# Substitutions in a nanobody against bacteriophage lambda head decoration protein D

The target is bacteriophage lambda head decoration protein D.

Target sequence: MPVLYETRRAGDFVLSEANGNLSRESIVIDSGVHLPGTVLGKVTATGKFVALAPAATDGSQTAAAVLRARADATDGDVNAVGYVRLAEVRADLLVWPAGIADEDKTEALQALAGAFLVAR

Starting nanobody, numbered sequentially along the chain: QVQLQESGGGLVQAGGSLRLSCAASGRTSSVYNMGWFRQAPGKEREFVAAIIWKDGSTYDADSVKGRFAISRDNAKNTVYLQMNSLKPEDTAVYYCAAGVYSVGAIKEEYYNYWGQGTQVTVSS

Backbone model:
Amino acid sequence: MPVLYETRRAGDFVLSEANGNLSRESIVIDSGVHLPGTVLGKVTATGKFVALAPAATDGSQTAAAVLRARADATDGDVNAVGYVRLAEVRADLLVWPAGIADEDKTEALQALAGAFLVAR
Amino acid sequence: QVQLQESGGGLVQAGGSLRLSCAASGRTSSVYNMGWFRQAPGKEREFVAAIIWKDGSTYDADSVKGRFAISRDNAKNTVYLQMNSLKPEDTAVYYCAAGVYSVGAIKEEYYNYWGQGTQVTVSS
């Protein structure tokens, strides 16, 4: 039984963020169970977020957010909060797809940095 | 809420091939990944292969790389394990599993649903 996902807390990866809600957005998660810190891609056609999928071609191959709190979309879409801009995050607490190549991680972090969401 | 049914196991000569199938039913929309594990007598269950449902990415254990291939049927909720160049050490009960977590496709603890297992026996 994995203890690690039971100890992750909402926003535990955030080092800094802008005042108010400038760094956060309400997002819709479209399937699966995701831990805090999950790097998310956005499906262009639906505007919904899923875990980063480097091999996809629907938009979710490009990192667009980091999930703040655990989200369980197994019974349908759920509303969640994502960090999408103007924040510093702990690189070692980000959650990635199993087996992701280092090059794909670098590319994802560069995409997030384009919105001033910087991993340290 | 997800039921898994394996098929395709049996007795095969070393060097031979076998294809395992796993049909998923029930609330399959919640499934994020599917995989195969195996357990030989007296050993712990070990990872064999997995496929990520969203993008079709696959992962193989080093012990089967180049010999086994996981795949899926896009029209059905079914995954396959093609096993080629079989060796006596591949003898085990093979389990199909499905998980709902986006992380840990190679780790047993992130799989929520398990089939009953199908025996593969490779004779020398």
């Amino acid at each position: 039984m994995p203890v690690l996902y039971e100890t992750r807390r909402a926003g535990d990866f955030v080092l800094s963020e802008a005042n108010g809600n400038l760094s956060r957005e309400s997002i819709v998660i479209d399937s699966g169970v995701h831990l805090p810190g999950t790097v998310l891609g956005k499906v262009t056609a639906t505007g919904k977020f899923v875990a980063l999928a480097p091999a996809a071609t629907d938009g979710s191959q490009t990192a667009a957010a980091v999930l703040r709190a655990r989200a369980d979309a197994t019974d349908g879409d759920v509303n969640a909060v994502g960090y999408v801009r103007l924040a510093e995050v702990r690189a070692d607490l980000l959650v990635w797809p199993a087996g992701i190549a280092d090059e794909d991680k670098t590319e994802a972090l560069q995409a997030l940095a384009g919105a001033f969401l910087v991993a340290r | 809420q997800v039921q898994l049914q394996e098929s395709g196991g049996g007795l095969v000569q070393a060097g031979g091939s076998l294809r395992l199938s796993c049909a998923a039913s029930g609330r399959t929309s919640s499934v994020y990944n599917m995989g195969w594990f195996r357990q030989a007598p007296g050993k712990e269950r070990e990872f064999v292969a997995a496929i990520i449902w969203k993008d079709g990415s696959t992962y193989d254990a080093d012990s089967v790389k180049g010999r086994f291939a996981i795949s899926r049927d896009n029209a059905k909720n079914t995954v396959y394990l093609q096993m080629n160049s079989l060796k006596p050490e591949d003898t085990a009960v093979y389990y199909c599993a499905a998980g709902v977590y986006s992380v840990g496709a190679i780790k047993e603890e992130y799989y929520n649903y398990w089939g009953q297992g199908t025996q593969v026996t490779v004779s020398s």

None of these binders has been made or assayed, so all structures and binding effects are predictions.

## Round 1: Lys54→Arg and Tyr59→Asn

In the binder's CDR2, Lys54 forms a salt bridge with target Asp58, while Tyr59 rests on target Ala98 and Gly99 and hydrogen-bonds to the Ala98 backbone. With Lys54→Arg and Tyr59→Asn together, predicted affinity is higher, and this design becomes the reference, the best so far.

Arg54 pairs with both Asp30 and Asp58 of the target and lies against its Val50, whereas Asn59 makes little contact. Arginine's broad charged group may explain the gain, but neither substitution is tried alone.

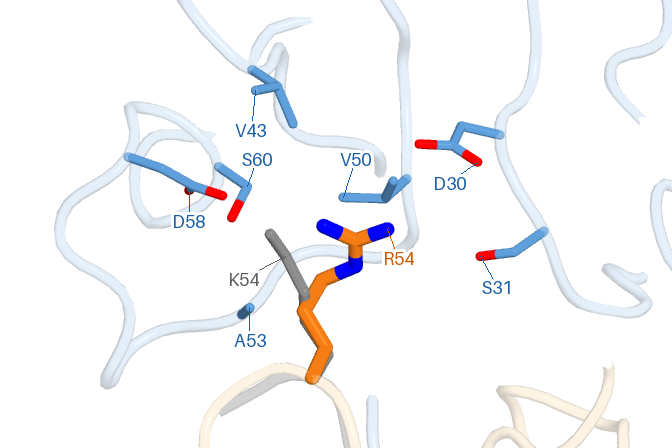
Lys54→Arg near target Asp30, Val50 and Asp58, with the old side chain gray, the new one orange and target residues blue. In every panel, a dashed line is a polar contact in that particular model; the text counts only contacts that most of the models share.

## Round 2: Lys107→Tyr

Lys107→Tyr changes a CDR3 residue that has no lasting contact with the target. Predicted affinity is higher, so Tyr107 joins the reference. It sits against target Pro2, and binder Arg54 gains contact with target Ala53. Aromatic rings stack well on proline, which probably helps here.

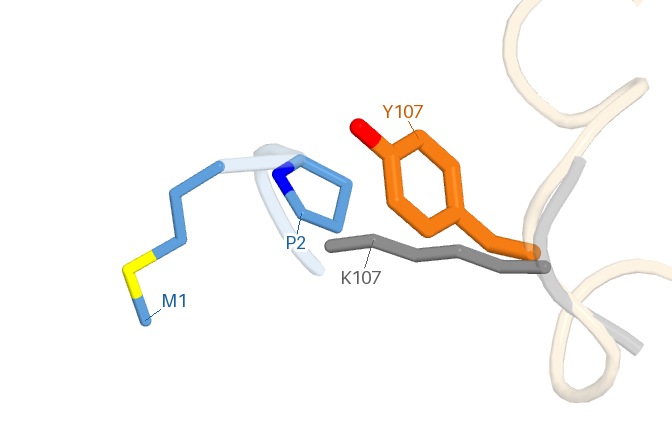
Lys107→Tyr beside target Met1 and Pro2.

## Round 3: Tyr101→Thr

Tyr101 in CDR3 touches target Val33 and Leu35 and hydrogen-bonds to target Arg70. Tyr101→Thr gives much lower predicted affinity and is discarded. The variant has no reliably modelled bound position. Threonine is presumably too short to cover the hydrophobic patch and also reach the arginine.

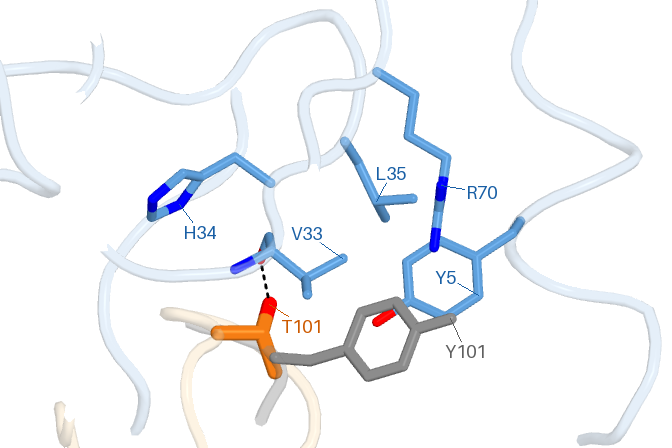
Tyr101→Thr with target Val33, Leu35 and Arg70.

## Round 4: Tyr110→Ile

Tyr110→Ile replaces a CDR3 ring that leans on target Pro2. Predicted affinity is far lower, and the reference stands. Ile110 touches target Tyr5 instead, while binder Arg54 loses its contacts with target Asp30 and Ala53. A branched side chain may be a poor stand-in for a flat ring against proline.

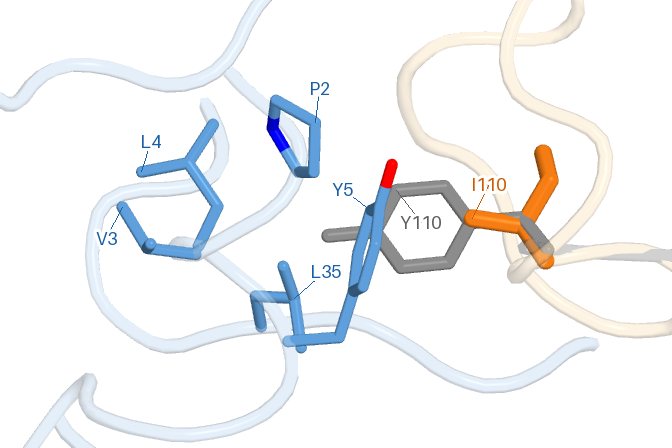
Tyr110→Ile near target Pro2 and Tyr5.

## Round 5: Asp55→Trp

Binder Asp55, in CDR2, fits against target Ala53, Ala55 and Ala56 and hydrogen-bonds to the Ala55 backbone. Asp55→Trp lowers predicted affinity and is not kept. Trp55 contacts target Val50, Ala53 and Ala56 without that bond. Binder Arg54 loses touch with the first two, and binder Tyr32 with target Ser31, suggesting that the bulky indole crowds its neighbors.

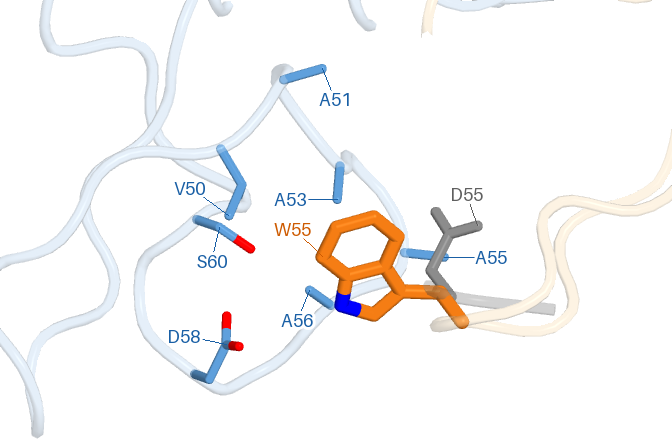
Asp55→Trp among target Val50, Ala53, Ala55 and Ala56.

## Round 6: Tyr101→Val

Tyr101→Val puts a small hydrophobic residue in place of the binder ring that spans target Val33, Leu35 and Arg70. The result is lower predicted affinity, so tyrosine stays. Val101 retains only the Val33 contact, which suggests that hydrophobicity without reach is insufficient here.

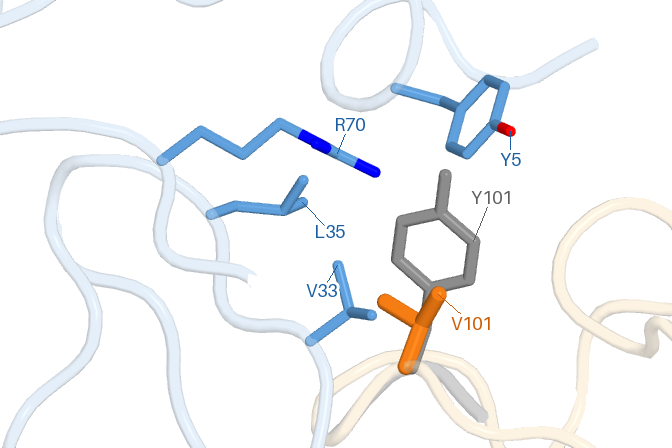
Tyr101→Val facing target Val33, Leu35 and Arg70.

## Round 7: Tyr32→Phe

Tyr32 in CDR1 lies along target Ser31, Gly32 and His34, and Tyr32→Phe removes its hydroxyl. Predicted affinity is lower, leaving the reference as it is. Phe32 touches only His34, and binder Arg54 parts from target Ala53. The hydroxyl may help seat the ring against this loop.

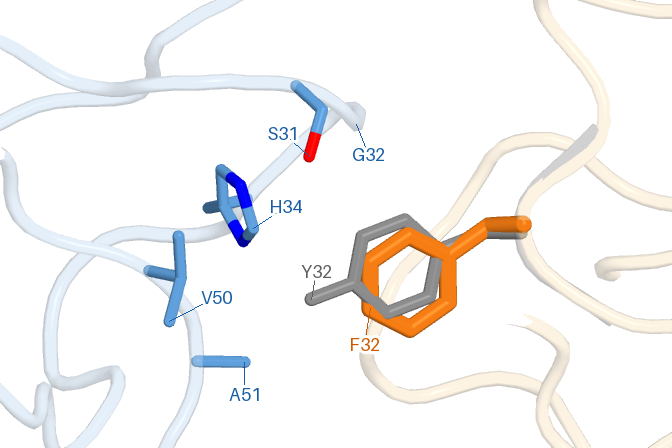
Tyr32→Phe alongside target Ser31, Gly32 and His34.

## Round 8: Tyr110→Phe

Tyr110→Phe takes the hydroxyl off the binder ring next to target Pro2. Predicted affinity is about the same, and the reference keeps tyrosine. Phe110 holds on to Pro2 and adds target Tyr5 and Leu35, to no evident benefit. The ring seems to matter more than its hydroxyl.

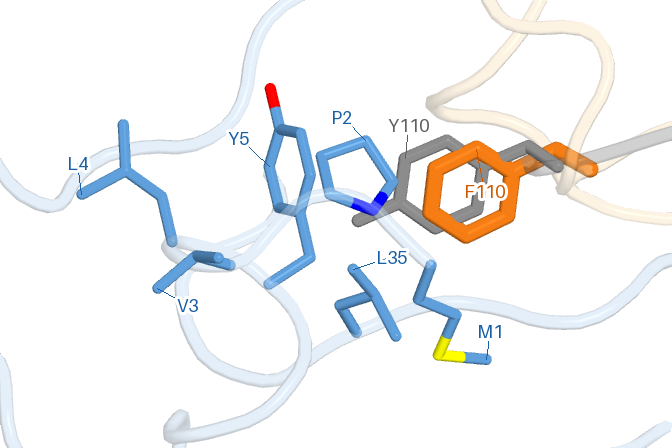
Tyr110→Phe with target Pro2, Tyr5 and Leu35.

## Round 9: Val103→Ile

Val103 in CDR3 nestles against target Leu35 and Val95. Lengthening it by Val103→Ile leaves predicted affinity essentially unchanged, and valine is retained. Ile103 meets the same two residues, so this hydrophobic spot appears to tolerate an extra carbon without rewarding it.

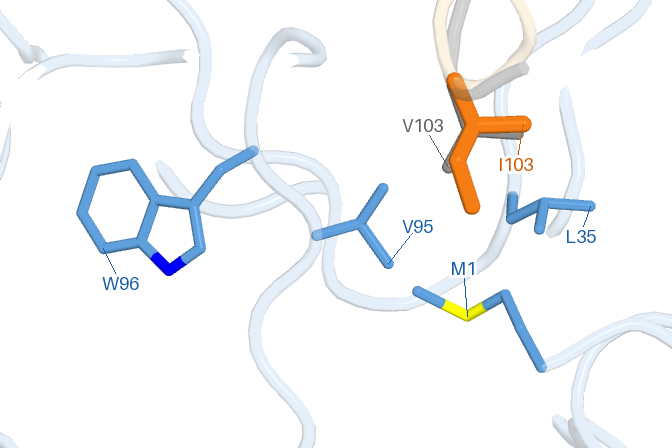
Val103→Ile next to target Leu35 and Val95.

## Round 10: Ser102→Leu

Ser102 in CDR3 pairs backbone to backbone with target Val33. Its side chain also hydrogen-bonds to that backbone and to target His34, against which it sits. With Ser102→Leu, predicted affinity is much lower, and the substitution is dropped. No dependable binding arrangement emerges. Leucine lacks the hydroxyl and is probably too large for a place where the two backbones run so close.

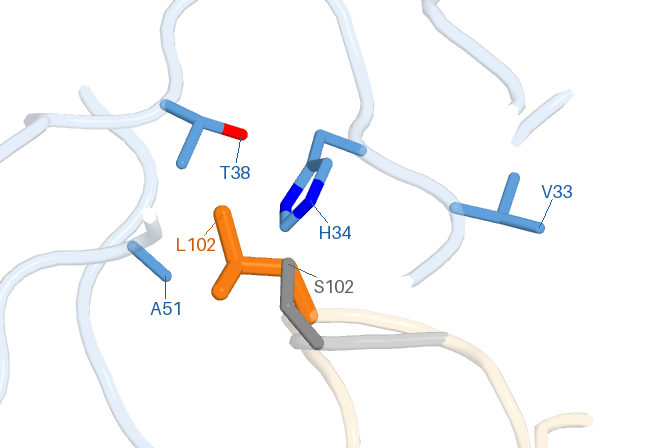
Ser102→Leu, laid onto the reference's pose, near target Val33 and His34.

## Round 11: Arg54→Tyr

Arg54→Tyr replaces the CDR2 residue that bridges target Asp30 and Asp58 and touches target Val50 and Ala53. Predicted affinity falls far below that of the reference, which keeps arginine. The complex cannot be modelled with confidence, but losing a positive charge beside two aspartates is a likely cause.

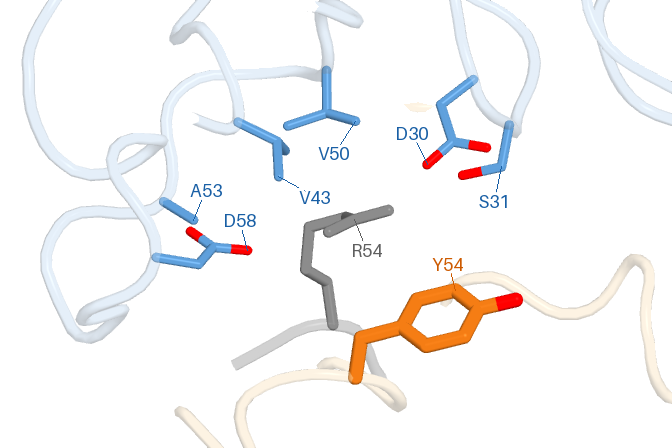
Arg54→Tyr, superimposed on the reference's pose, with target Asp30, Val50 and Asp58.

## Round 12: Ile52→Ala

Binder Ile52, in CDR2, only grazes target Ala98. After Ile52→Ala, predicted affinity is about level, and the reference is unchanged. Ala52 makes no persistent contact, suggesting that isoleucine contributes little. Binder Tyr32 also loses target Ser31, and binder Arg54 its salt bridge to target Asp30, at no apparent cost.

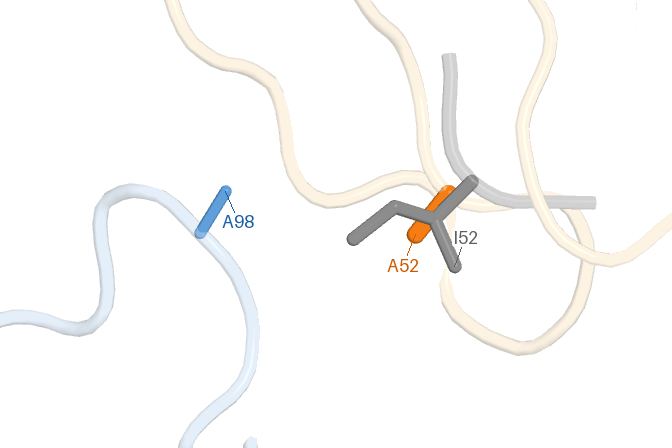
Ile52→Ala near target Ala98.

## Round 13: Tyr110→Arg

Tyr110→Arg exchanges the binder ring on target Pro2 for a flexible, charged chain. This variant has lower predicted affinity and is set aside. Arg110 forms a salt bridge with target Glu6 but leaves Pro2, and binder Arg54 loses target Asp30 and Ala53. The new charge pair apparently cannot make up for the ring's packing.

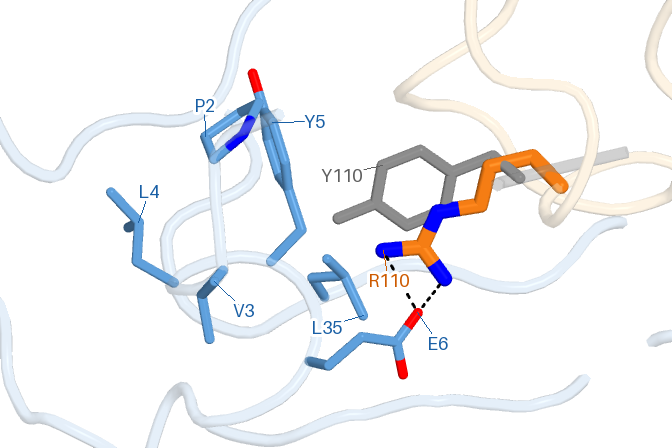
Tyr110→Arg with target Pro2, Tyr5 and Glu6.

## Round 14: Ile52→Tyr

Ile52→Tyr enlarges the CDR2 side chain that just brushes target Ala98. Predicted affinity is higher, and this design becomes the reference.

Tyr52 hydrogen-bonds to the backbone of target Leu52 and settles against target Ala53 and Pro97, probably filling a gap that smaller residues leave open. Binder Ser30 gains a hydrogen bond to the backbone of target Gly32. These gains seem to outweigh binder Tyr32 losing target Ser31 and binder Arg54 losing target Asp30 and Ala53.

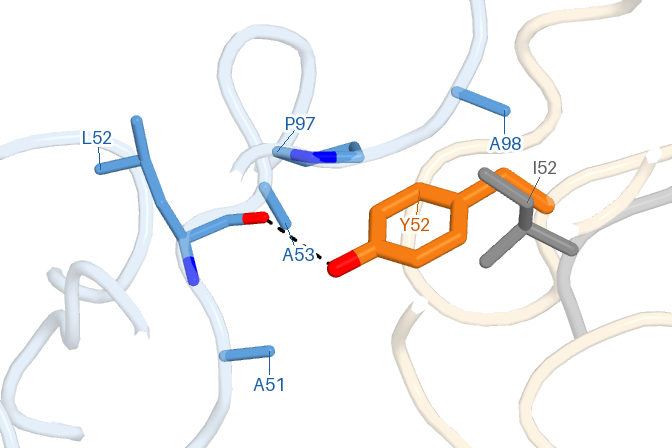
Ile52→Tyr among target Leu52, Ala53, Pro97 and Ala98.

## Round 15: Tyr110→Asn

In the current reference, binder Tyr110 touches target Pro2 and Tyr5. Tyr110→Asn yields lower predicted affinity and is not carried forward. Asn110 finds no stable partner, and binder Tyr101 loses its hydrogen bond to target Arg70. A short polar amide likely offers too little surface to replace the ring.

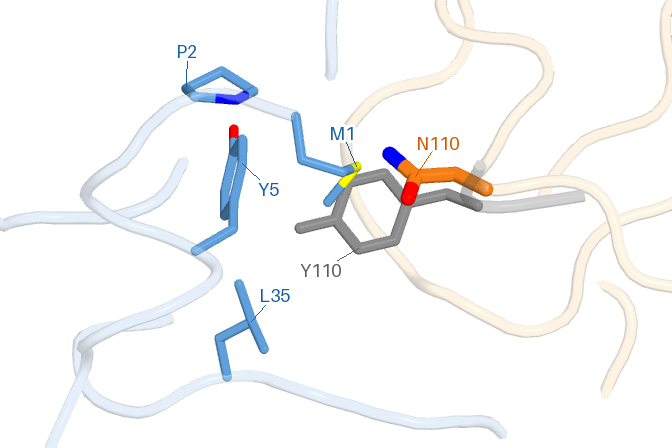
Tyr110→Asn beside target Pro2 and Tyr5.

## Round 16: Tyr52→Val

Tyr52→Val shortens the binder residue that engages target Leu52, Ala53 and Pro97. Predicted affinity is much lower, so Tyr52 remains. Val52 scarcely reaches target Ala98. Binder Ser30, Tyr101 and Val103 lose their links to target Gly32, Arg70 and Tyr5, respectively, although binder Arg54 and Asn59 pick up target Ala53 and Gly99. Such scattered changes suggest that Tyr52 helps position the whole nanobody.

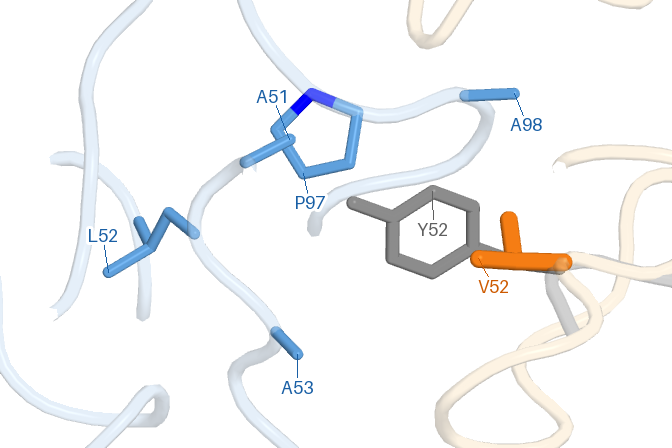
Tyr52→Val with target Leu52, Ala53, Pro97 and Ala98.

## Round 17: Ser30→Asn

Binder Ser30, in CDR1, hydrogen-bonds to the backbone of target Gly32 and touches target Thr74. Predicted affinity hardly moves with Ser30→Asn, and serine stays. Asn30 keeps both interactions, adding contact with target Ser31 and a hydrogen bond to the Thr74 backbone. Binder Arg27, however, loses its salt bridge to target Asp75, which may cancel the gain. Elsewhere, binder Arg54 regains target Ala53.

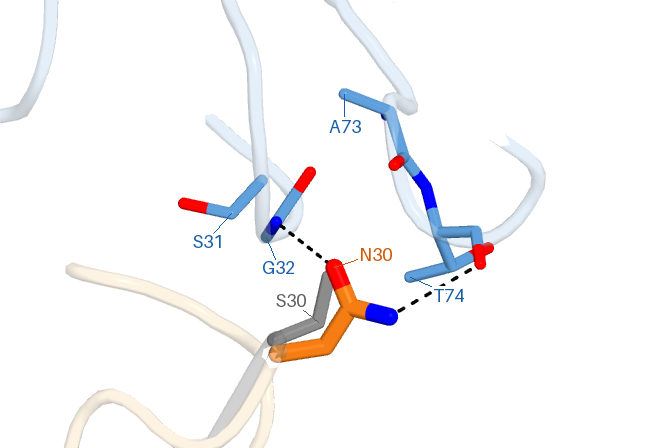
Ser30→Asn near target Ser31, Gly32 and Thr74.

## Round 18: Ser30→Asp and Tyr101→Thr

Ser30→Asp alters the binder's contact with target Gly32 and Thr74, while Tyr101→Thr replaces the ring that meets target Val33 and Arg70. Predicted affinity is lower for the pair, and neither is adopted.

Binder Asp30 keeps serine's contacts and adds target Ser31, while Thr101 touches only Val33. Binder Arg27 loses its salt bridge to target Asp75, and binder Val100 its packing against Val33. The missing ring is a plausible cause, given rounds 3 and 6, but the two substitutions are not separated on this reference.

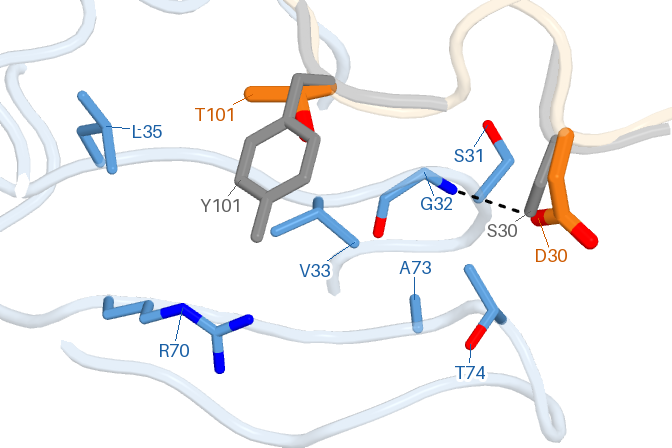
Ser30→Asp and Tyr101→Thr with target Gly32, Val33, Arg70 and Thr74.

## The final design

The best design is that of round 14, carrying Ile52→Tyr, Lys54→Arg, Tyr59→Asn and Lys107→Tyr. Its predicted affinity is much higher than the starting nanobody's, and its interface is modelled with confidence.

Final sequence: QVQLQESGGGLVQAGGSLRLSCAASGRTSSVYNMGWFRQAPGKEREFVAAIYWRDGSTNDADSVKGRFAISRDNAKNTVYLQMNSLKPEDTAVYYCAAGVYSVGAIYEEYYNYWGQGTQVTVSS

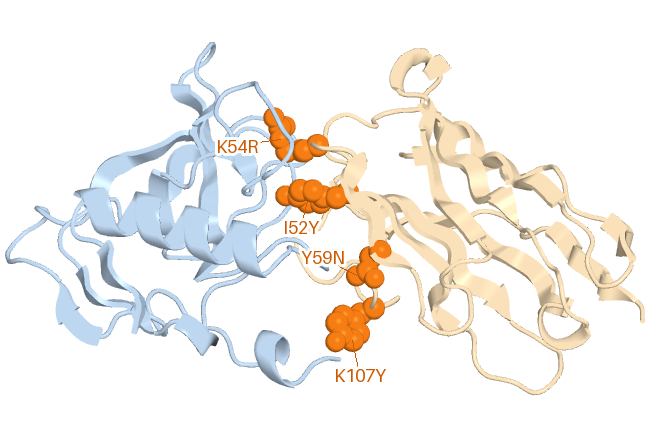
The final complex, with the target pale blue, the binder pale orange and side chains that differ from the start as orange spheres.

## What this target wants from a binder

The predictions favor a CDR3 that pairs with the backbone of target Val33 through binder Val100 and Ser102, with the small serine also bonding to target His34. Alongside, they favor tyrosine at binder position 101 to reach target Arg70, and valine or isoleucine at 103 against target Leu35 and Val95.

Around this core, aromatic rings fare best: binder Tyr52 on target Ala53 and Pro97, binder Tyr32 with its hydroxyl by target Gly32 and His34, and binder Tyr107 plus tyrosine or phenylalanine at 110 on target Pro2. The preferred design also sets binder Arg54 and Arg27 opposite target Asp58 and Asp75, and binder Asp55 against the backbone of target Ala55.

The predictions argue against bulk at binder positions 55 and 102, against removing the charge at 54, and against giving up the rings at 52, 101 and 110. Extra contacts alone, as with binder Phe110 or Asn30, need not raise predicted affinity.